How can a binder grip a surface made largely of loops, where exposed backbone and polar side chains lie among aromatic rings and prolines? It has to cover the nonpolar patches while replacing the hydrogen bonds that buried polar groups would otherwise make with water. Here a nanobody (VHH) meets that problem on a peptidase M15B domain-containing protein from a marine sediment metagenome.

Target sequence: MADLKNLDPRLVPYAKYLYSVGKYYDPLLVVTSGYRSAAKQAKLYQRWLSGESQIPAAPPGRSLHGYGLAFDLARIGKNPFDDPLLNWLGQVWTSWGGRYGGQADPVHFQVRM

Starting nanobody: QVKLEESGGGSVQAGGSLRLSCAASGHISSNSYMGWFRQVPGKEREGVARIKLSDGSTWYADSVRDRFTISQDNAKNTVYLQMNSLKLEDTAIYYCTLLSVDWSPGSPPTRVWGQGTQVTVSS

A model of the two together, with the target as the first chain:
């Protein structure tokens, strides 16, 4: 289980607050990714290219996870593409000025650039 | 906003064939992917086939490999799914999808779904 503590320090309080809101509604909500190394990003990118994963992943250097500016949330046992809690958290995050991955990447939350 | 228009669904007996089409309106980046997911009511939507528009490279789910073929006509912004040797288990709503990527930091991919087309395979 990933940790929000390795995000950019300016993002951490907002990410933790969003997570706490979602966790209140369902304790099965977990952080699935925060900061991500270039090596890990390269592996995810290859899984997308091969079709092993249907969740798009940027090549190394092109993902905000590599800069600590994005994090992923998911509910244990739920398909994120059909998860109303994630969609609602996405709306909350967007109302705070962030950017949500939406239908392309429903686990993904990031800063707006 | 790009819109997707699907066609070609319907009913067919097991062993038969259908061809789905998906036309995109508007400009589409060549770095984009198009393809189909399918969904049986009460179950999760699953990927079926995908094509990268820039180079034509394809992916297929194991359950449809060697029976389904995805292809593109870039001049018409249209992709096709040829579905051969259809089985009862292929019965589902098929959703065309467009995934737009540019891999710029801070520009996450976006996705558009078609309205869905019913494919029904009977014995």
């Amino acid at each position: 289980m990933a940790d929000l503590k390795n995000l950019d320090p300016r993002l951490v309080p907002y990410a933790k607050y969003l997570y706490s809101v979602g966790k209140y509604y369902d304790p099965l909500l977990v952080v699935t990714s925060g900061y991500r190394s270039a090596a890990k990003q390269a592996k995810l990118y290859q899984r997308w290219l091969s079709g092993e994963s249907q969740i798009p992943a940027a090549p190394p250097g092109r993902s905000l996870h590599g800069y600590g500016l994005a994090f992923d949330l998911a509910r244990i046992g739920k398909n994120p593409f059909d998860d109303p809690l994630l969609n609602w958290l996405g709306q909350v995050w967007t109302s705070w000025g962030g950017r949500y991955g939406g239908q392309a990447d429903p686990v993904h939350f990031q800063v707006r650039m | 906003q790009v819109k997707l228009e699907e066609s070609g669904g319907g009913s067919v007996q097991a062993g038969g064939s259908l061809r789905l089409s998906c036309a995109a309106s508007g400009h589409i980046s060549s770095n984009s992917y198009m393809g189909w997911f399918r969904q049986v009511p009460g179950k999760e939507r699953e990927g079926v086939a995908r094509i990268k528009l820039s180079d034509g490279s394809t992916w297929y789910a194991d359950s449809v490999r060697d029976r389904f073929t995805i292809s593109q006509d870039n001049a018409k912004n249209t992709v096709y799914l040829q579905m051969n040797s259809l089985k009862l288990e292929d019965t589902a709503i098929y959703y065309c999808t467009l995934l737009s990527v540019d891999w710029s930091p801070g520009s996450p991919p976006t996705r558009v779904w078609g309205q869905g087309t019913q494919v029904t395979v009977s014995s």

All structures and outcomes here come from computed predictions of the interface, with no affinities measured. Each design is made from, and compared with, the template, meaning the best design so far. Residues are numbered sequentially along each chain, not by an antibody scheme. Target residues are always called so, and all others belong to the nanobody.

## Design 1: W103Y

Can a smaller aromatic ring serve in CDR3, as in W103Y? The mutation is predicted to be deleterious. W103 lies against target A57, A58, P59 and R62, and its backbone hydrogen-bonds to that arginine. The variant has no reliably modelled pose, so we can only infer that tyrosine covers this loop less well.

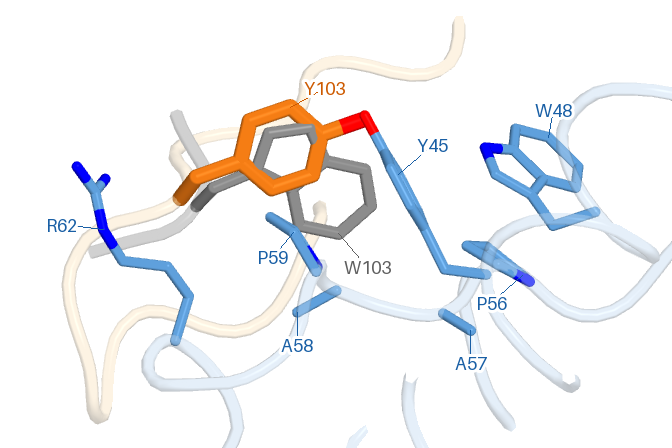
W103Y, with the old side chain gray, the new one orange, and target residues including A57, P59 and R62 blue. Here and below, any dashes link polar atoms that lie close in one sampled model; the text goes by what most predictions agree on, which may be fewer bonds.

## Design 2: R50H and W103V

What happens when R50H in CDR2 accompanies W103V? The pair is predicted to destabilize the complex greatly. R50 normally rests on target W48 and hydrogen-bonds to its backbone, while W103 covers the loop around target P59. Both replacements are shorter and may not reach, but their placement is uncertain and their effects cannot be separated.

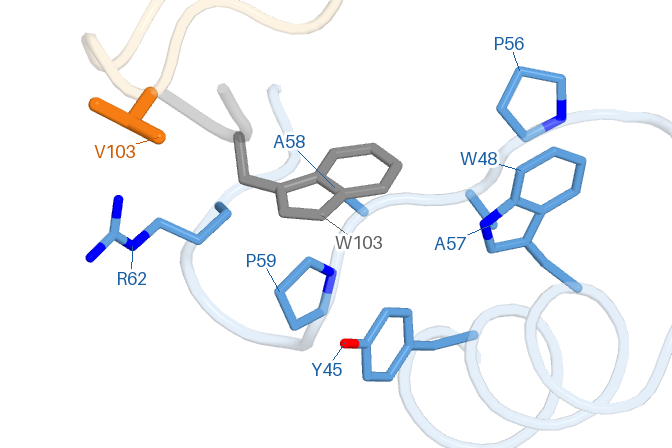
W103V laid onto the template's pose, near target A57, A58, P59 and R62.

## Design 3: T110P

Does CDR3 accept another proline through T110P? The prediction is strongly deleterious. T110 only grazes target A104, and the variant cannot be placed with confidence, so contacts do not explain the result. Proline restricts the backbone and removes its amide hydrogen, which may distort the loop.

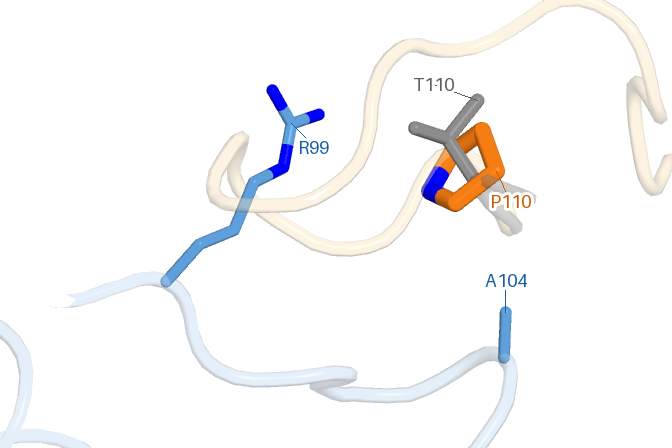
T110P laid onto the template's pose, beside target R99 and A104.

## Design 4: R50K

Can lysine stand in for arginine in R50K? This swap is predicted to destabilize the complex. No dependable pose shows what becomes of the contacts with target W48. Since lysine keeps the positive charge, arginine's flat guanidinium group, with its several hydrogen-bond donors, probably supplies something more.

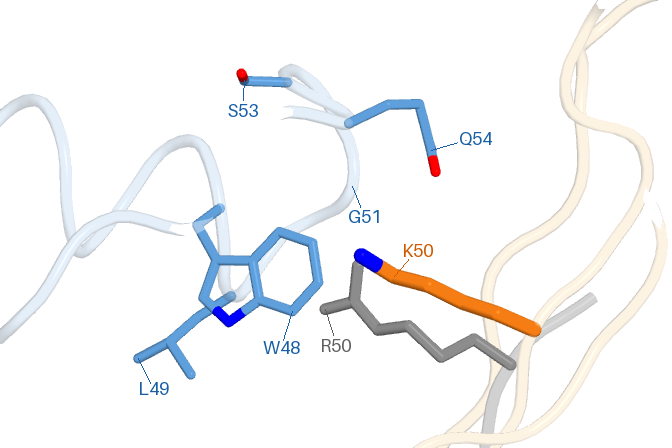
R50K near target W48, G51, S53 and Q54.

## Design 5: P105I

What follows when P105I replaces a CDR3 proline with a branched hydrocarbon? The mutation is predicted to be beneficial, and this design becomes the template. Where proline touched target R62, isoleucine meets target L64, a natural nonpolar partner.

Hydrogen bonds also appear from E44 to the backbone of target N79, from the R45 backbone to the same residue, and from R111 to the backbone of target Q103. W103 loses its contacts with target R62. The benefit may therefore reflect a wider resettling of the interface.

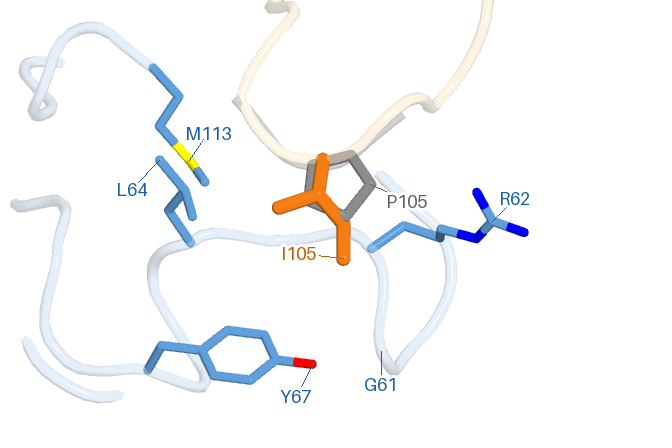
P105I among target R62, L64, Y67 and M113.

## Design 6: R50V

Would a branched hydrocarbon suit CDR2, as in R50V? It is predicted to be highly deleterious. In this template, R50 hydrogen-bonds to target Q54 as well as engaging target W48. The new pose is unresolved, but valine's short side chain cannot make hydrogen bonds, a plausible source of the loss.

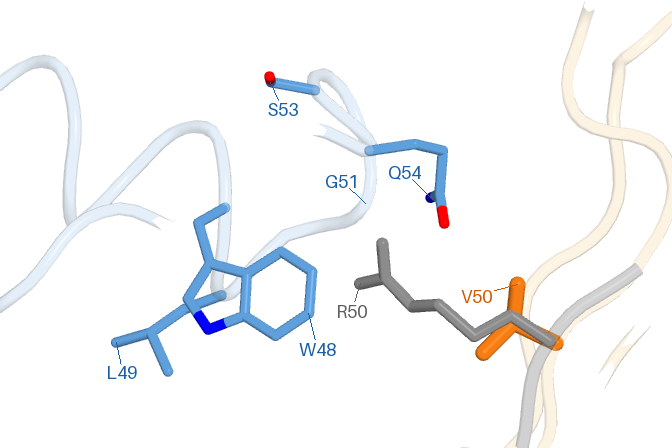
R50V beside target W48, S53 and Q54.

## Design 7: L99V and P108L

How does CDR3 respond to L99V together with P108L? The combination is predicted to stabilize the complex greatly, and both mutations enter the template. V99 keeps leucine's contact with target W48 but gives up target P56 and A104, which V101 and P109 respectively pick up. L108 retains proline's contacts with target R99 and Q110 and also reaches target G101.

Elsewhere, R111 gains a hydrogen bond to the backbone of target Q54, while I105 leaves target L64 and W113 stops packing against target Q103. The loop may fit more snugly overall, though neither mutation can be credited alone.

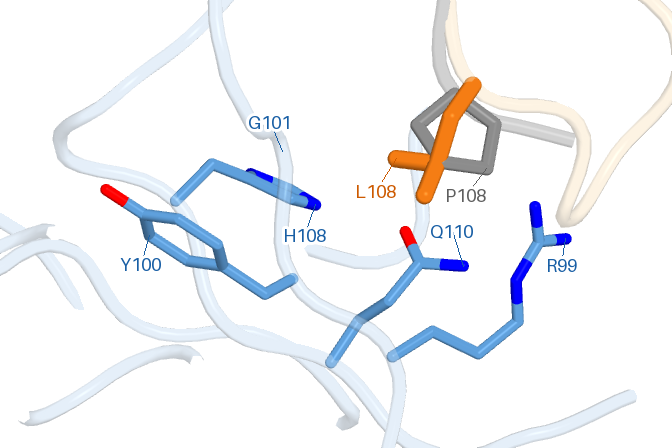
P108L near target R99, G101 and Q110.

## Design 8: G106S

What does adding a small side chain through G106S do? It is predicted to be deleterious. The G106 backbone hydrogen-bonds to target R99 and Q110, whereas serine keeps only the first bond. L108 also loses target G101, although I105 gains target S63 and L64. Glycine's conformational freedom may be what lets the backbone reach both partners.

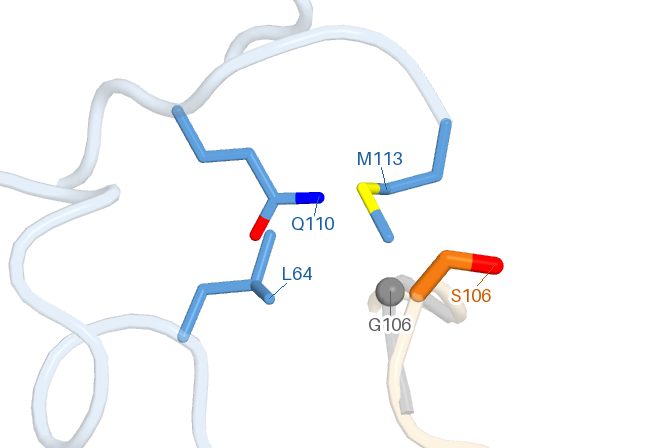
G106S with target L64, Q110 and M113.

## Design 9: R50T

How does a small polar residue fare in R50T? The complex is predicted to be destabilized. Threonine preserves the hydrogen bond to target Q54, but loses arginine's packing against target W48 and its bonds to the backbone of target W48 and S53. It seems too short to span these partners.

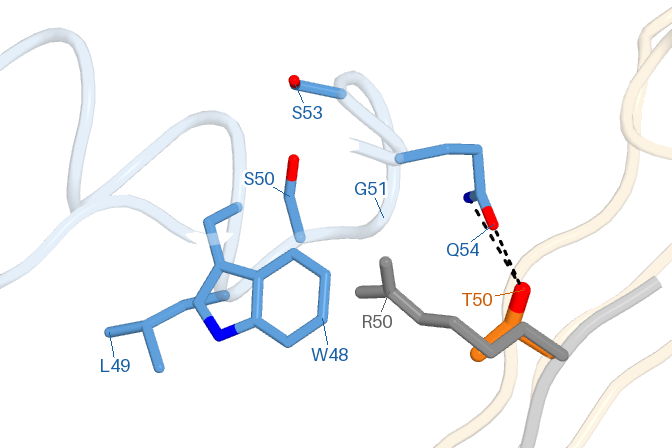
R50T facing target W48, S53 and Q54.

## Design 10: W59S

What if W59S removes a large ring from CDR2? The change is predicted to be neutral, and the template stays. W59 contacts target G51 and Q54 and hydrogen-bonds to the glycine's backbone, while serine merely brushes target S50 and G51. R50 loses its bond to target Q54, but Y33 gains one to target W48, perhaps compensating. A residue can look well engaged and still be replaceable.

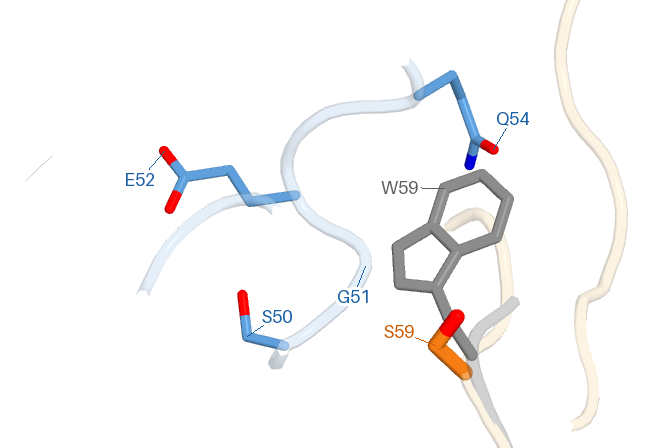
W59S next to target S50, G51, E52 and Q54.

## Design 11: R50Y and W103Y

Do two tyrosines, R50Y and W103Y, suit this surface? Together they are predicted to be strongly deleterious. Y50 trades arginine's hydrogen bonds for a faint touch on target Q54, which W59 no longer contacts. Y103 keeps target Y45, A58 and P59 and hydrogen-bonds to target W48, but loses target P56, A57 and R62. Either mutation could contribute.

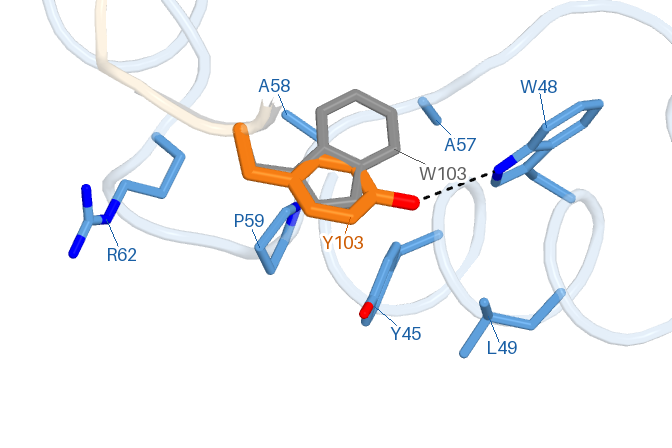
W103Y among target Y45, W48, A58 and P59.

## Design 12: R50Q and L108T

What comes of the uncharged polar pair R50Q and L108T? A large destabilization is predicted. Glutamine still rests on target W48 but makes none of arginine's hydrogen bonds. T108 keeps target R99 and adds a hydrogen bond to it, yet loses target G101 and Q110, while P109 leaves target A104. The new bond apparently cannot repay these losses.

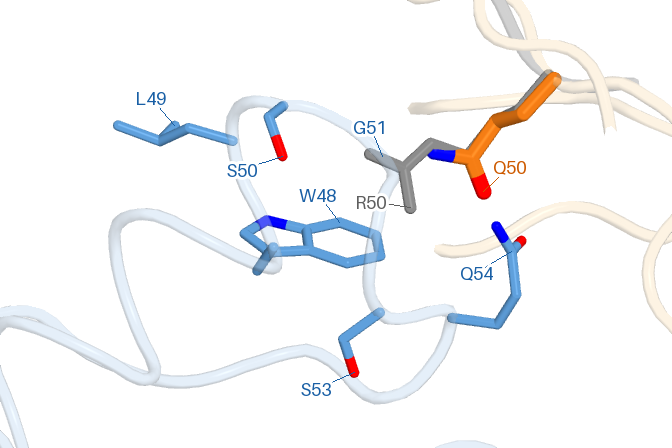
R50Q near target W48, S53 and Q54.

## Design 13: R50F and S104K

What if R50F removes a charge from CDR2 while S104K adds one to CDR3? This design is predicted to destabilize the complex severely. Phenylalanine contacts only target Q54, which W59 loses, although W103 gains target W48. Like serine, K104 scarcely meets target R62. The contacts point toward position 50, without isolating it.

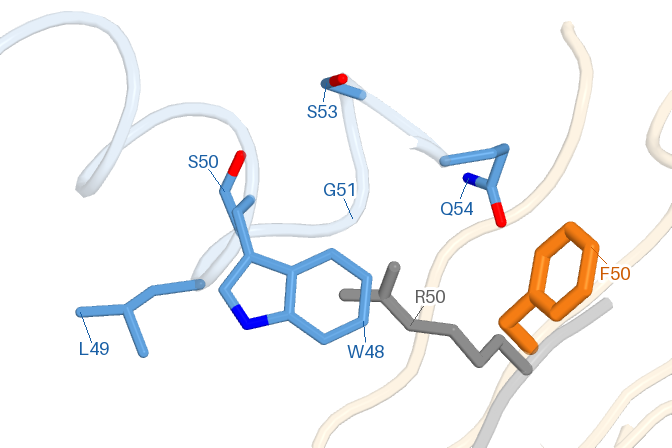
R50F alongside target W48, S53 and Q54.

## Design 14: R50M

Is a long, flexible side chain enough in R50M? The mutation is predicted to be very deleterious. Methionine only skims target Q54, losing arginine's hydrogen bonds and its contact with target W48, and W59 also parts from target Q54. Length without hydrogen-bond donors seems a poor match for exposed backbone carbonyls.

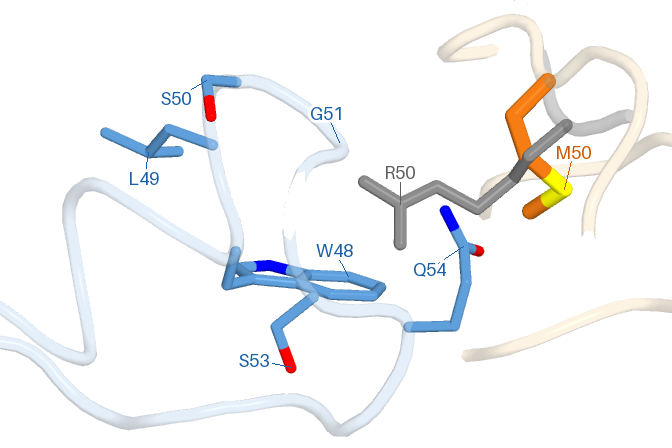
R50M with target W48, G51, S53 and Q54.

## Design 15: L108F and P109Y

Can CDR3 carry neighboring aromatics, L108F and P109Y? The pair is predicted to destabilize the complex sharply. In the template, L108 fits against target R99, G101 and Q110, and P109 against target P56 and A104. Crowding or a change in loop shape could be responsible, but there is no trustworthy pose to tell us.

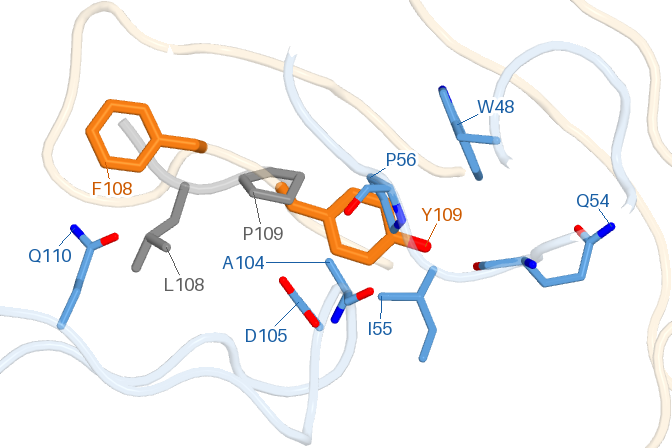
L108F and P109Y laid onto the template's pose, near target P56, A104 and Q110.

## Design 16: V99I

Does the extra carbon of V99I matter? Its predicted effect is neutral, so valine stays. Both side chains lean on target W48, which suggests that there is room for the added carbon but little for it to gain.

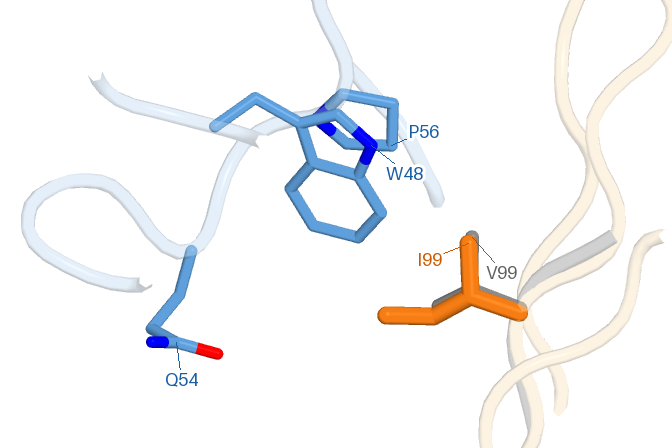
V99I beside target W48, Q54 and P56.

## Design 17: Y33R and I105L

How do Y33R in CDR1 and I105L in CDR3 fare together? They are predicted to leave stability about the same, and neither is carried forward. Arginine lies against target W48 as tyrosine did. L105 keeps target R62 and adds target L64 and Y67, while V101 gains target W48. The extra contacts bring no clear benefit, though opposing effects could be cancelling.

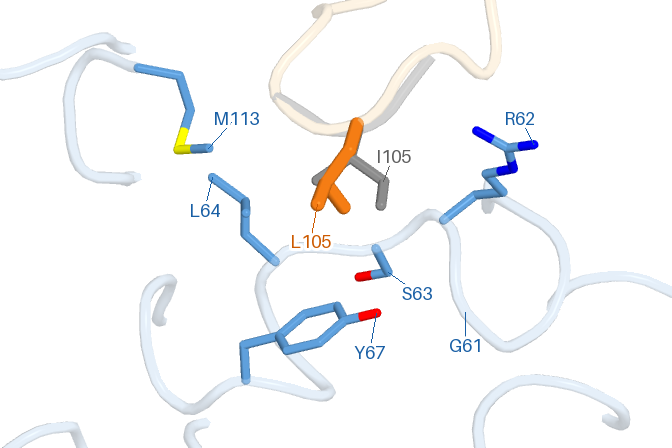
I105L among target R62, L64 and Y67.

## Design 18: W59Q and L108T

What results from pairing W59Q with L108T? The outcome is predicted to be deleterious. Q59 touches target S50 and G51 but lacks tryptophan's hydrogen bond and its contact with target Q54. T108 holds target R99 and Q110 but misses target G101. R50 loses its bond to target Q54 and P109 leaves target A104, while I105 gains target M113. Because W59S is tolerated, L108T is the likelier cause, though this remains an inference.

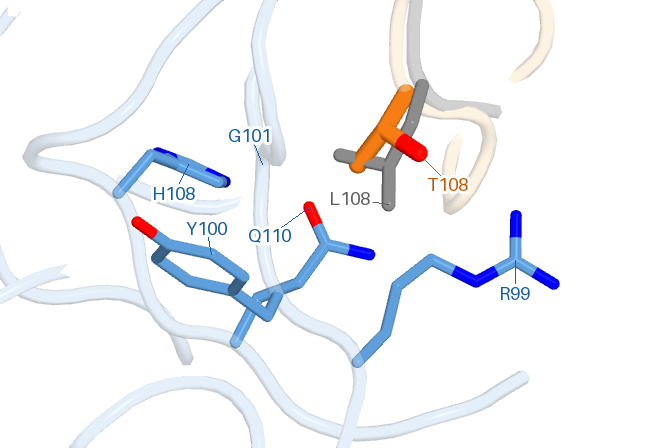
L108T near target R99, G101 and Q110.

## Design 19: L108A and P109A

Will methyl groups do in L108A and P109A? Trimming both is predicted to destabilize the complex. A108 hardly reaches target R99 and loses target G101 and Q110, while A109 keeps target P56 but not target A104. Less surface is probably covered, and the loop may also be looser without proline.

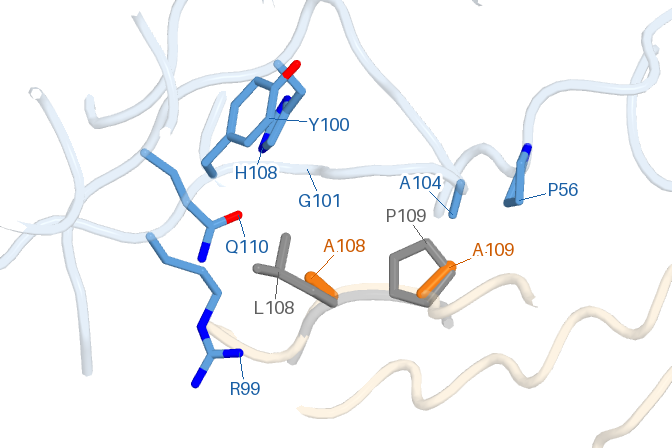
L108A and P109A with target P56, R99, A104 and Q110.

## What this target wants

The best design overall is design 7, which carries L99V, P105I and P108L. Its interface is modelled with confidence, and its complex is predicted to be far more stable than the starting one.

Final nanobody: QVKLEESGGGSVQAGGSLRLSCAASGHISSNSYMGWFRQVPGKEREGVARIKLSDGSTWYADSVRDRFTISQDNAKNTVYLQMNSLKLEDTAIYYCTLVSVDWSIGSLPTRVWGQGTQVTVSS

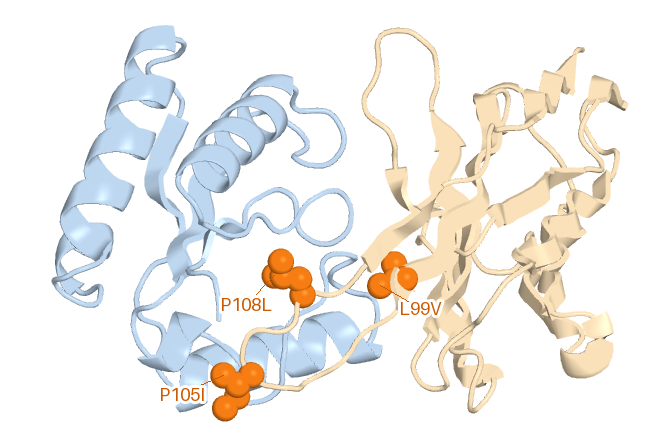
The whole final complex, with the target pale blue, the nanobody pale orange, and L99V, P105I and P108L as orange spheres.

The predictions favor arginine at position 50, where one side chain can lie on target W48 and hydrogen-bond to target Q54 and the backbone of target W48 and S53. Every design that replaces it fares worse, even with lysine.

In CDR3, they favor tryptophan at 103, spread over target Y45 and the loop around target P59, and glycine at 106, whose backbone bonds to target R99 and Q110. Around these, moderately sized nonpolar residues do best: valine or isoleucine at 99, isoleucine or perhaps leucine at 105, leucine at 108 and proline at 109. Positions 33 and 59 appear more forgiving.

The predictions disfavor shrinking W103, putting serine at 106 or placing proline at 110. Paired aromatics or alanines at 108 and 109 also do poorly, as does threonine at 108, although it appears only alongside other mutations.